The target is a polyketide synthase from the Rhizobium/Agrobacterium group, possibly a single domain of it.

Target sequence: MSDVQTKFSYAEAKTWLVEKFAYKLSVPASEIDVNKIFTDFGLDSTETLVLAGEMEQWLGFELPPTAMWYHPTIEKLANYLVEAKDLFEKGEL

Starting antibody Fv, numbered sequentially along each chain: VH: QVQLVQSGAEVKKPGASVKVSCKASGYTFLDYDMVWVRQAPGQGLEWMGDLLVDYGIAFYSENFKGRVTMTRDTSTSTVYMELSSLRSEDTAVYYCARNLSPDTPFSHWGQGTLVTVSS VL: DIQMTQSPSSLSASVGDRVTITCQASQDIRKYLSWYQQKPGKAPKLLIYYAKNLLDGVPSRFSGSGSGQDYTLTISSLQPEDFATYYCLQHYSITHTFGQGTKLEIK

Folding the sequences together gives this model.
Amino acid sequence: MSDVQTKFSYAEAKTWLVEKFAYKLSVPASEIDVNKIFTDFGLDSTETLVLAGEMEQWLGFELPPTAMWYHPTIEKLANYLVEAKDLFEKGEL
Amino acid sequence: QVQLVQSGAEVKKPGASVKVSCKASGYTFLDYDMVWVRQAPGQGLEWMGDLLVDYGIAFYSENFKGRVTMTRDTSTSTVYMELSSLRSEDTAVYYCARNLSPDTPFSHWGQGTLVTVSS
Amino acid sequence: DIQMTQSPSSLSASVGDRVTITCQASQDIRKYLSWYQQKPGKAPKLLIYYAKNLLDGVPSRFSGSGSGQDYTLTISSLQPEDFATYYCLQHYSITHTFGQGTKLEIK
Repeated sequence: MSDVQTKFSYAEAKTWLVEKFAYKLSVPASEIDVNKIFTDFGLDSTETLVLAGEMEQWLGFELPPTAMWYHPTIEKLANYLVEAKDLFEKGEL
Repeated sequence: QVQLVQSGAEVKKPGASVKVSCKASGYTFLDYDMVWVRQAPGQGLEWMGDLLVDYGIAFYSENFKGRVTMTRDTSTSTVYMELSSLRSEDTAVYYCARNLSPDTPFSHWGQGTLVTVSS
Repeated sequence: DIQMTQSPSSLSASVGDRVTITCQASQDIRKYLSWYQQKPGKAPKLLIYYAKNLLDGVPSRFSGSGSGQDYTLTISSLQPEDFATYYCLQHYSITHTFGQGTKLEIK
């Protein structure tokens, strides 16, 4: 059972985020730069809120509203999501 | 030993600008965000903005939007706050502070810089 | 912006007293609330983060509690060095907001 939880990895989170950004921007996943700051992607504030809500729905728990500000690239956010999932399961998020 | 050492006191006339520096030491500069907070004489604390040091991007309080700029120089481990179009109401002590994490804000503070705006 | 209403604005107390200071947020801030102590002429000092966690080195007579919109700082037995001004801070939103402060004075 713990192996299933540890399979929520950086790679899984990164892939999910890449696919979501590619969909929102109507571009192939291969064009998504994981090191690009979110504000440079050209999503408006409504699209950003929708993405944040979809991310929380996928995770099964709420994140701080500041999560995408303090982790402002796909690469950084994916790392944070792994950490946040672990903390949530320990009751520390 | 985290240290945030700020530049010295300034006296300015209305309409001028001031640039306060905050030199960081004792930690990996790019790993932690920096904030600026001010305190007018006899008044409470007022958050001015948050600088993501690694990226050099800032989010400013609406009260200062258009007049404040926060920057950093990674080669000297120094952050800067510049406030333009100074008014007498801008007389305050200006503090830099470092977050330990997004969930543990303003864990270390600079000594403060008094900026006096008088005609 | 999230408004933080801190009560009382000032308080007189004696050494050994139990002191309670409150902060009320204008919306649920999910425990993203910190408490700071400031003595005259000095920078603020972080005491408590995430509503209830004591920063290392902070005396155990300080405690924090609360959730949602209502948060409390308690000093269980006031010491001479505790006379200061106390601030809460919400950092739930990107825009951070301090309470107006509570000045704790010797009676």

All structures and binding outcomes here are computed predictions, not laboratory measurements.

Problem: Is predicted binding lower or higher after heavy-chain D33S + D50Y?

Solution: Lower, so the starting design remains the reference. D50, in CDR-H2, hydrogen-bonds to target W69 and Y70, whereas tyrosine only rests against them. In CDR-H1, D33 grazes Y70 and serine makes no lasting contact. Losing the hydrogen bonds may outweigh the new packing, which includes heavy-chain D103 against Y70.

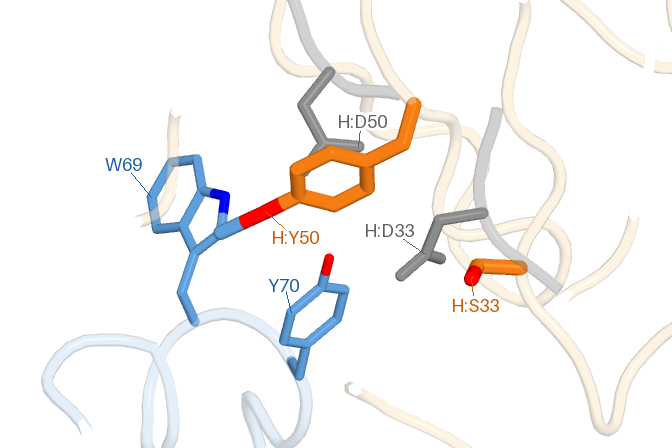
Heavy-chain D50Y + D33S beside target W69 and Y70, with old side chains gray, new ones orange and target residues blue. These views use one predicted model apiece and draw its polar contacts as dashes; the discussion ignores those that don't recur across predictions.

Problem: Rate heavy-chain D33Y as positive, negative or null for predicted affinity.

Solution: Null, most likely. The ring packs against target Y70, and heavy-chain D103 gains a hydrogen bond to target Y80, but heavy-chain D50 loses its bond to W69. These changes may cancel, and the reference stands.

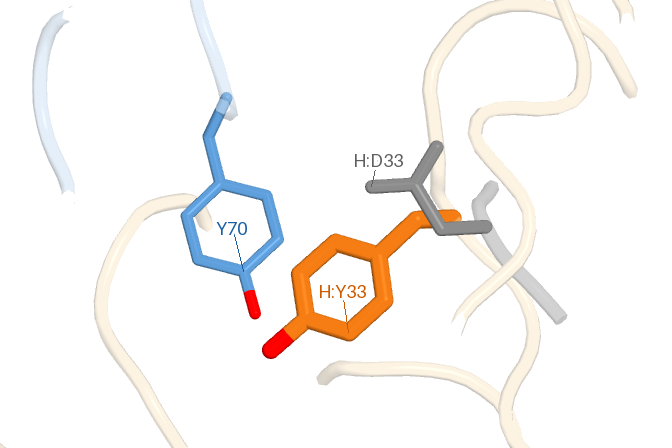
Heavy-chain D33Y beside target Y70.

Problem: For heavy-chain P102Y + light-chain R30N, which way does predicted binding move?

Solution: Sharply downward, and the variant is dropped. In the reference, P102 in CDR-H3 lies against target Y70, while R30 in CDR-L1 forms a salt bridge with target E62 and a hydrogen bond to the L63 backbone. Asparagine lacks arginine's charge and reach, but the variant cannot be placed reliably on the target, so its contacts are unknown.

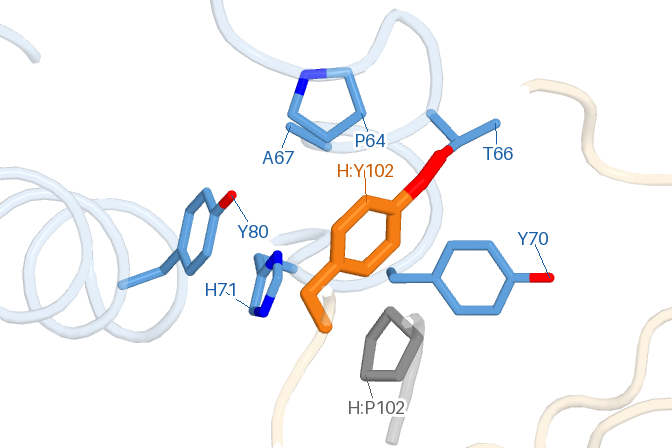
Heavy-chain P102Y with target P64, T66, A67, Y70, H71 and Y80.

Problem: Is modelled binding lower or higher after heavy-chain A58T + light-chain R30Q?

Solution: Much lower, again without a trustworthy arrangement of the complex, and the reference stands. A58, in CDR-H2, only brushes target W69. Neutral glutamine cannot form R30's salt bridge with target E62, and two large losses sharing this position cast suspicion on removing the arginine.

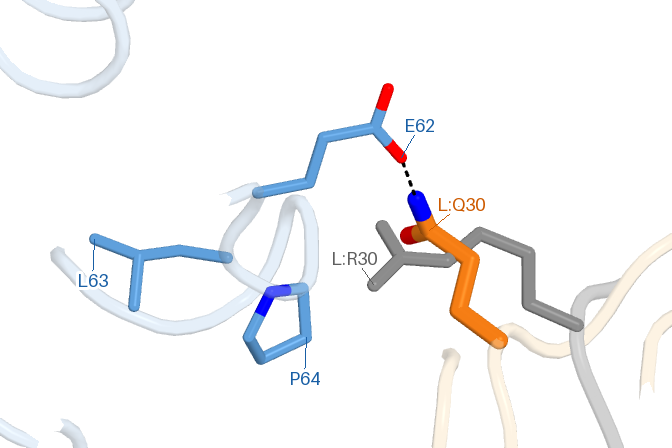
Light-chain R30Q with target E62, L63 and P64.

Problem: Is heavy-chain D54T positive, negative or null for computed affinity?

Solution: Probably null, so it is not kept. D54, in CDR-H2, hardly reaches target K76 and threonine makes no stable contact, so there seems little to lose. Heavy-chain D50's hydrogen bond to W69 also disappears, without evident cost.

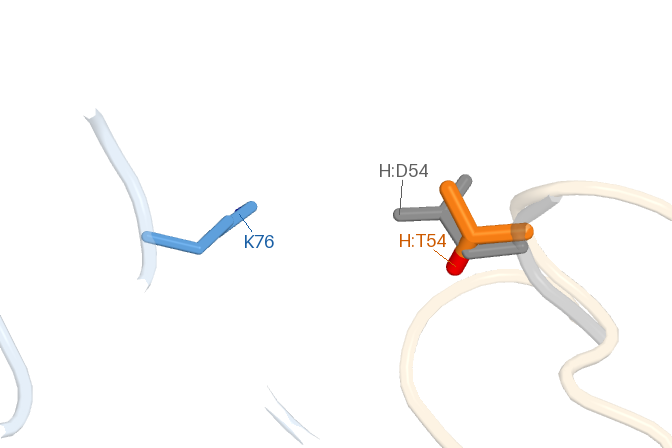
Heavy-chain D54T near target K76.

Problem: In which direction does heavy-chain L52I + light-chain Y92F shift predicted binding?

Solution: Downward, and neither is kept. In CDR-L3, phenylalanine packs against target P65 just as tyrosine does. In CDR-H2, isoleucine trades leucine's contacts with target W69 and P72 for Y70, while heavy-chain I57 and D50 lose their hold on W69. Branching nearer the backbone may fit this spot poorly.

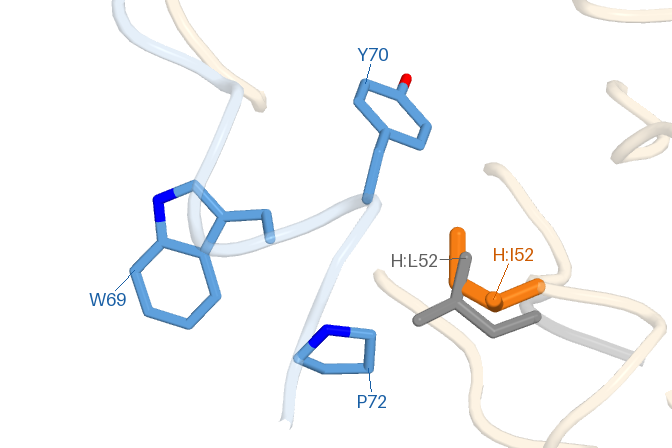
Heavy-chain L52I with target W69, Y70 and P72.

Problem: Is predicted binding lower or higher after heavy-chain D54E?

Solution: Higher, and this variant becomes the reference. Glutamate carries the same charge one carbon farther out, turning a marginal contact with target K76 into a salt bridge. That reach probably explains the gain, which comes despite heavy-chain D50 losing its bond to W69.

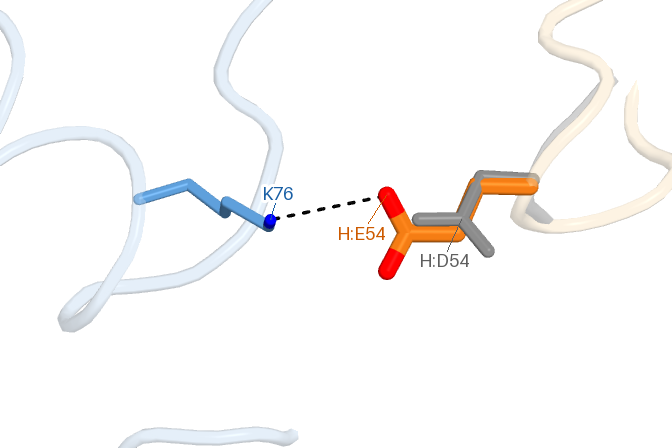
Heavy-chain D54E near target K76.

Problem: Rate heavy-chain D103Y + light-chain N53K for its effect on expected affinity.

Solution: Positive, most likely, and both join the reference. Neither original residue holds a steady contact with the target. Y103, in CDR-H3, now packs against target P64 and Y80 and hydrogen-bonds to H71, using both ring and hydroxyl. K53, in CDR-L2, forms a salt bridge with target E92. Either or both may supply the gain.

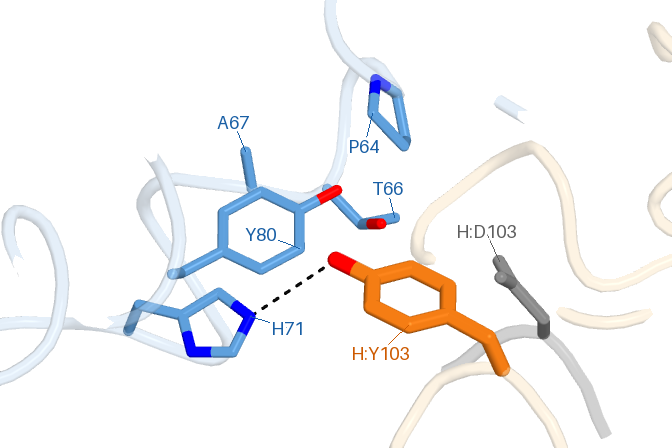
Heavy-chain D103Y with target P64, T66, A67, H71 and Y80.

Problem: For heavy-chain F59Y + light-chain R30V + H96K, which way does modelled binding move?

Solution: Steeply downward, so the reference stands. Y59, in CDR-H2, keeps its packing against target W69 and adds a backbone hydrogen bond there, although heavy-chain L52 and I57 lose that tryptophan. K96, in CDR-L3, preserves histidine's bond to target Y70. The likeliest cause is V30, a short, nonpolar residue that gives up both E62 and L63.

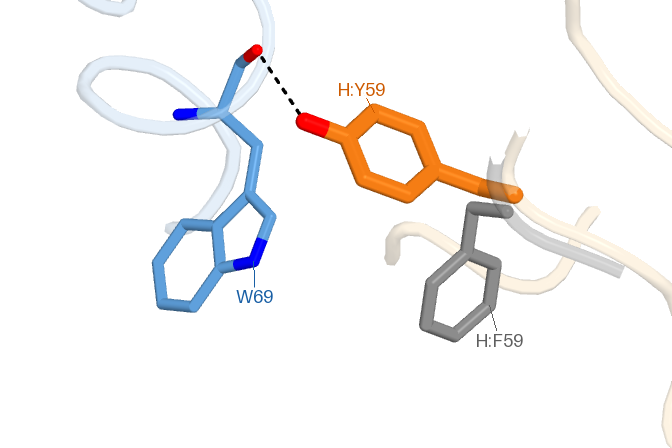
Heavy-chain F59Y beside target W69.

Problem: Is computed binding lower or higher after light-chain S93T?

Solution: Neither; it is essentially the same, and the reference stands. At this CDR-L3 position, serine and threonine both just skim target T66, so the added methyl group apparently finds little to do.

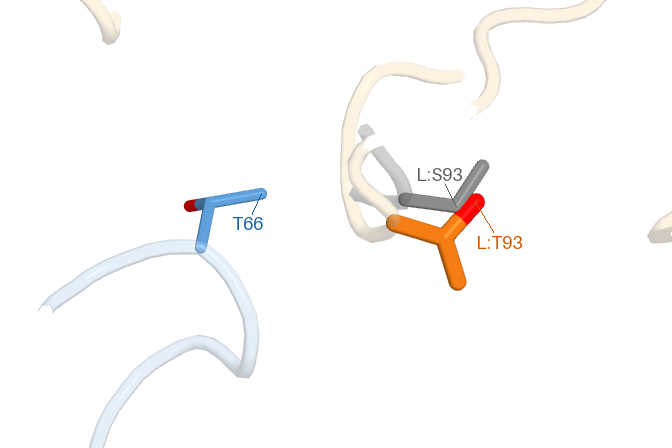
Light-chain S93T near target T66.

Problem: Rate heavy-chain I57V + light-chain R30Y + Y50L as positive, negative or null for predicted affinity.

Solution: Negative, most likely, and none is kept. The shorter V57, in CDR-H2, retains target W69 but loses I37. Y30 only grazes E62, without arginine's bonds. In CDR-L2, leucine loses Y50's packing and backbone hydrogen bond with target E92. Heavy-chain Y103 also releases P64 and H71, so the cost may be shared.

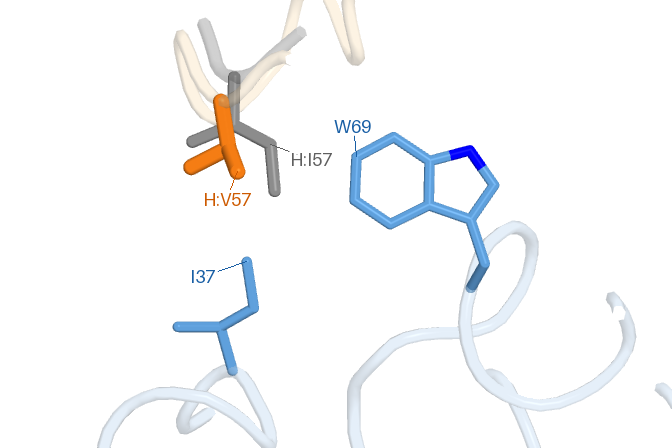
Heavy-chain I57V with target I37 and W69.

Problem: In which direction does heavy-chain S107A + light-chain I94V shift expected binding?

Solution: Downward, so the reference stands. Position 107, in CDR-H3, has no lasting target contact either way, and V94, in CDR-L3, keeps W69 and adds T66. These contacts do not explain the loss. Heavy-chain Y103, however, moves from target P64, H71 and Y80 to L87 and L93, suggesting an indirect effect on its loop.

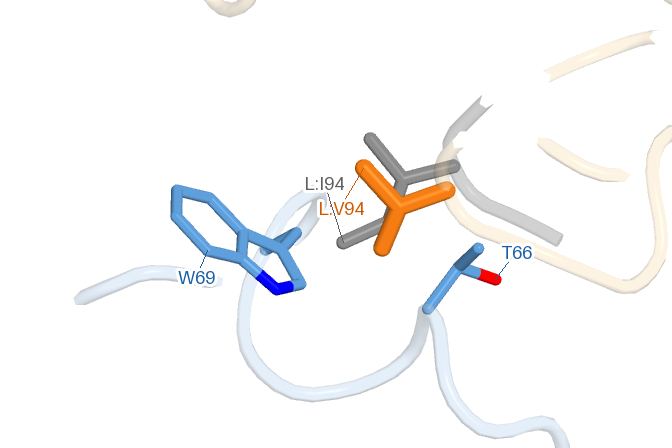
Light-chain I94V with target T66 and W69.

Problem: Is predicted binding lower or higher after heavy-chain Y55F + P102I + light-chain H96K?

Solution: Higher, and all three enter the reference. F55, in CDR-H2, keeps tyrosine's packing against target I37, P72 and T73 and adds K76. I102 extends proline's contact with Y70 to P64, T66 and Y80, while K96 still hydrogen-bonds to Y70. Broader nonpolar packing plausibly outweighs the loss of heavy-chain L52 and I57 contacts with W69 and of Y103's bond to H71, though no substitution can be credited alone.

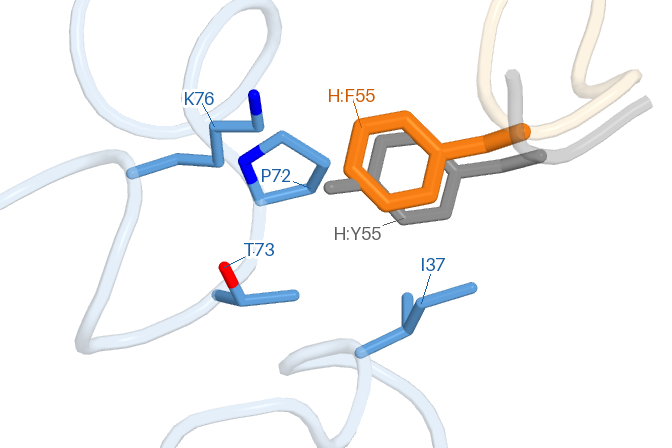
Heavy-chain Y55F with target I37, P72, T73 and K76.

Problem: Is heavy-chain F55R + light-chain Y50T + I94Y positive, negative or null for modelled affinity?

Solution: Strongly negative, most likely, and the variant is dropped. R55 keeps only I37 of the ring's target contacts, and its charge may sit badly near K76. T50 loses tyrosine's packing against target L93. Y94 gains a hydrogen bond to the P65 backbone but loses Y70. Light-chain R30 also releases the L63 backbone, so several sites appear to suffer together.

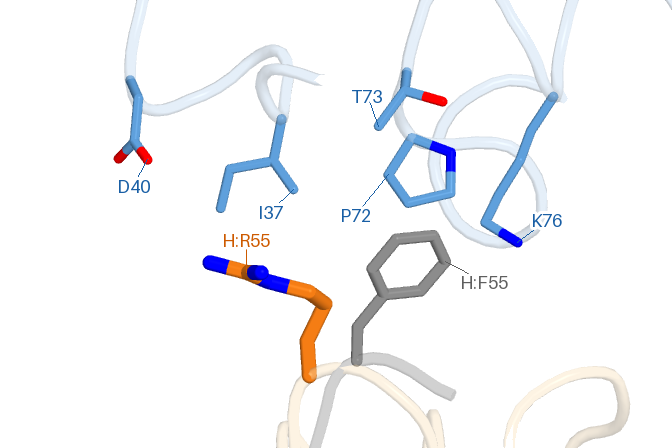
Heavy-chain F55R with target I37, D40, P72, T73 and K76.

Problem: For light-chain S93T + I94V, which way does predicted binding move?

Solution: There is no clear change, and the reference stands. T93 still skims target T66. V94 holds T66 and W69 but loses Y70, which heavy-chain F59 picks up. Valine thus seems tolerable here, so the earlier loss with it may reflect heavy-chain S107A or the different reference.

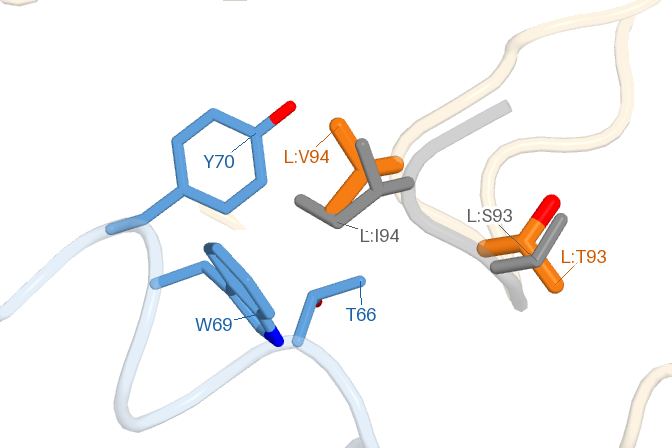
Light-chain I94V + S93T with target T66, W69 and Y70.

Problem: Is computed binding lower or higher after light-chain S93T alone on this reference?

Solution: Neither, so serine stays. Contact with target T66 remains marginal, and heavy-chain F59 again meets Y70 without evident benefit. Position 93 appears indifferent between these small hydroxyl side chains.

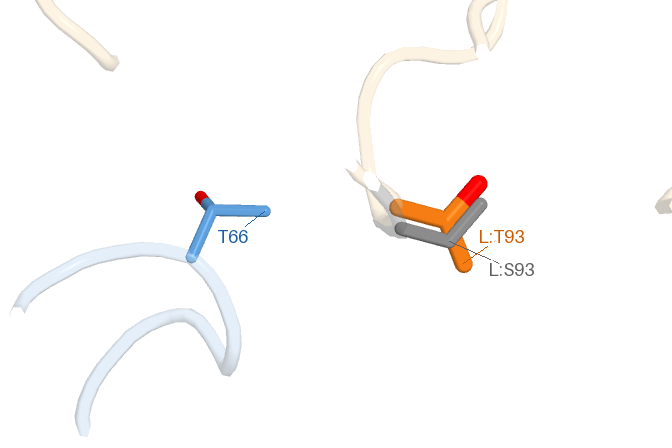
Light-chain S93T beside target T66.

Problem: Rate heavy-chain L52N + light-chain Y92R + I94R for its effect on predicted affinity.

Solution: Negative, most likely, and none is kept. N52 only brushes target Y70 and P72, where leucine packs. R92 still lies against P65, but R94 retains only W69, losing T66 and Y70. Heavy-chain D50 also stops packing against Y70. Polar and charged side chains probably suit this largely nonpolar surface poorly.

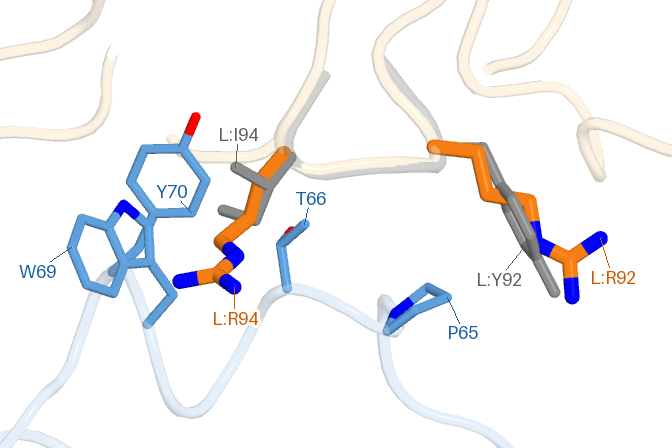
Light-chain I94R + Y92R with target P65, T66, W69 and Y70.

The best design overall carries heavy-chain D54E + Y55F + P102I + D103Y and light-chain N53K + H96K. It is predicted to bind far better than the start, with a confidently modelled interface.

Final sequence: VH: QVQLVQSGAEVKKPGASVKVSCKASGYTFLDYDMVWVRQAPGQGLEWMGDLLVEFGIAFYSENFKGRVTMTRDTSTSTVYMELSSLRSEDTAVYYCARNLSIYTPFSHWGQGTLVTVSS VL: DIQMTQSPSSLSASVGDRVTITCQASQDIRKYLSWYQQKPGKAPKLLIYYAKKLLDGVPSRFSGSGSGQDYTLTISSLQPEDFATYYCLQHYSITKTFGQGTKLEIK

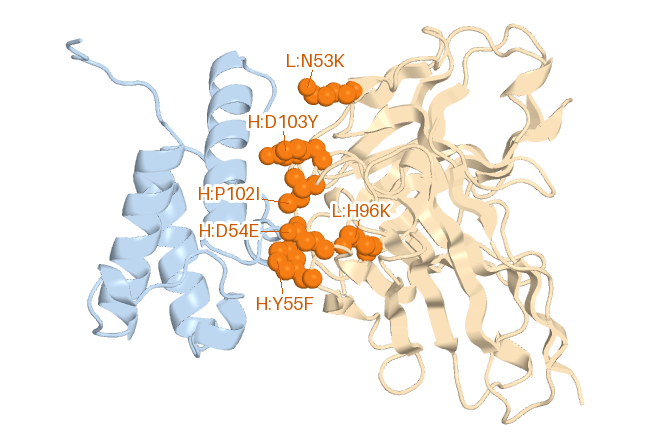
The final complex, with the target pale blue, the binder pale orange and side chains that differ from the start as orange spheres.

The predictions favor nonpolar packing across target P64, P65, T66, W69, Y70, P72, I37 and Y80. Aliphatic side chains supply it at heavy-chain L52, I57 and I102 and light-chain I94, and rings supply it at heavy-chain F55, F59 and Y103 and light-chain Y32 and Y92. Heavy-chain Y103 and light-chain Y50 also cover target L93. Target Y70 takes hydrogen bonds from heavy-chain D50 and light-chain K96.

Around this surface, the predictions favor long, complementary charges: heavy-chain E54 for target K76, light-chain K53 for E92 and light-chain R30 for E62. They argue against replacing R30, since every variant that does so fares worse. They also discourage polar or charged residues at heavy-chain 52 and 55 and light-chain 94, a ring at heavy-chain 50 and loss of the ring at light-chain 50, although each of these warnings rests on combined substitutions.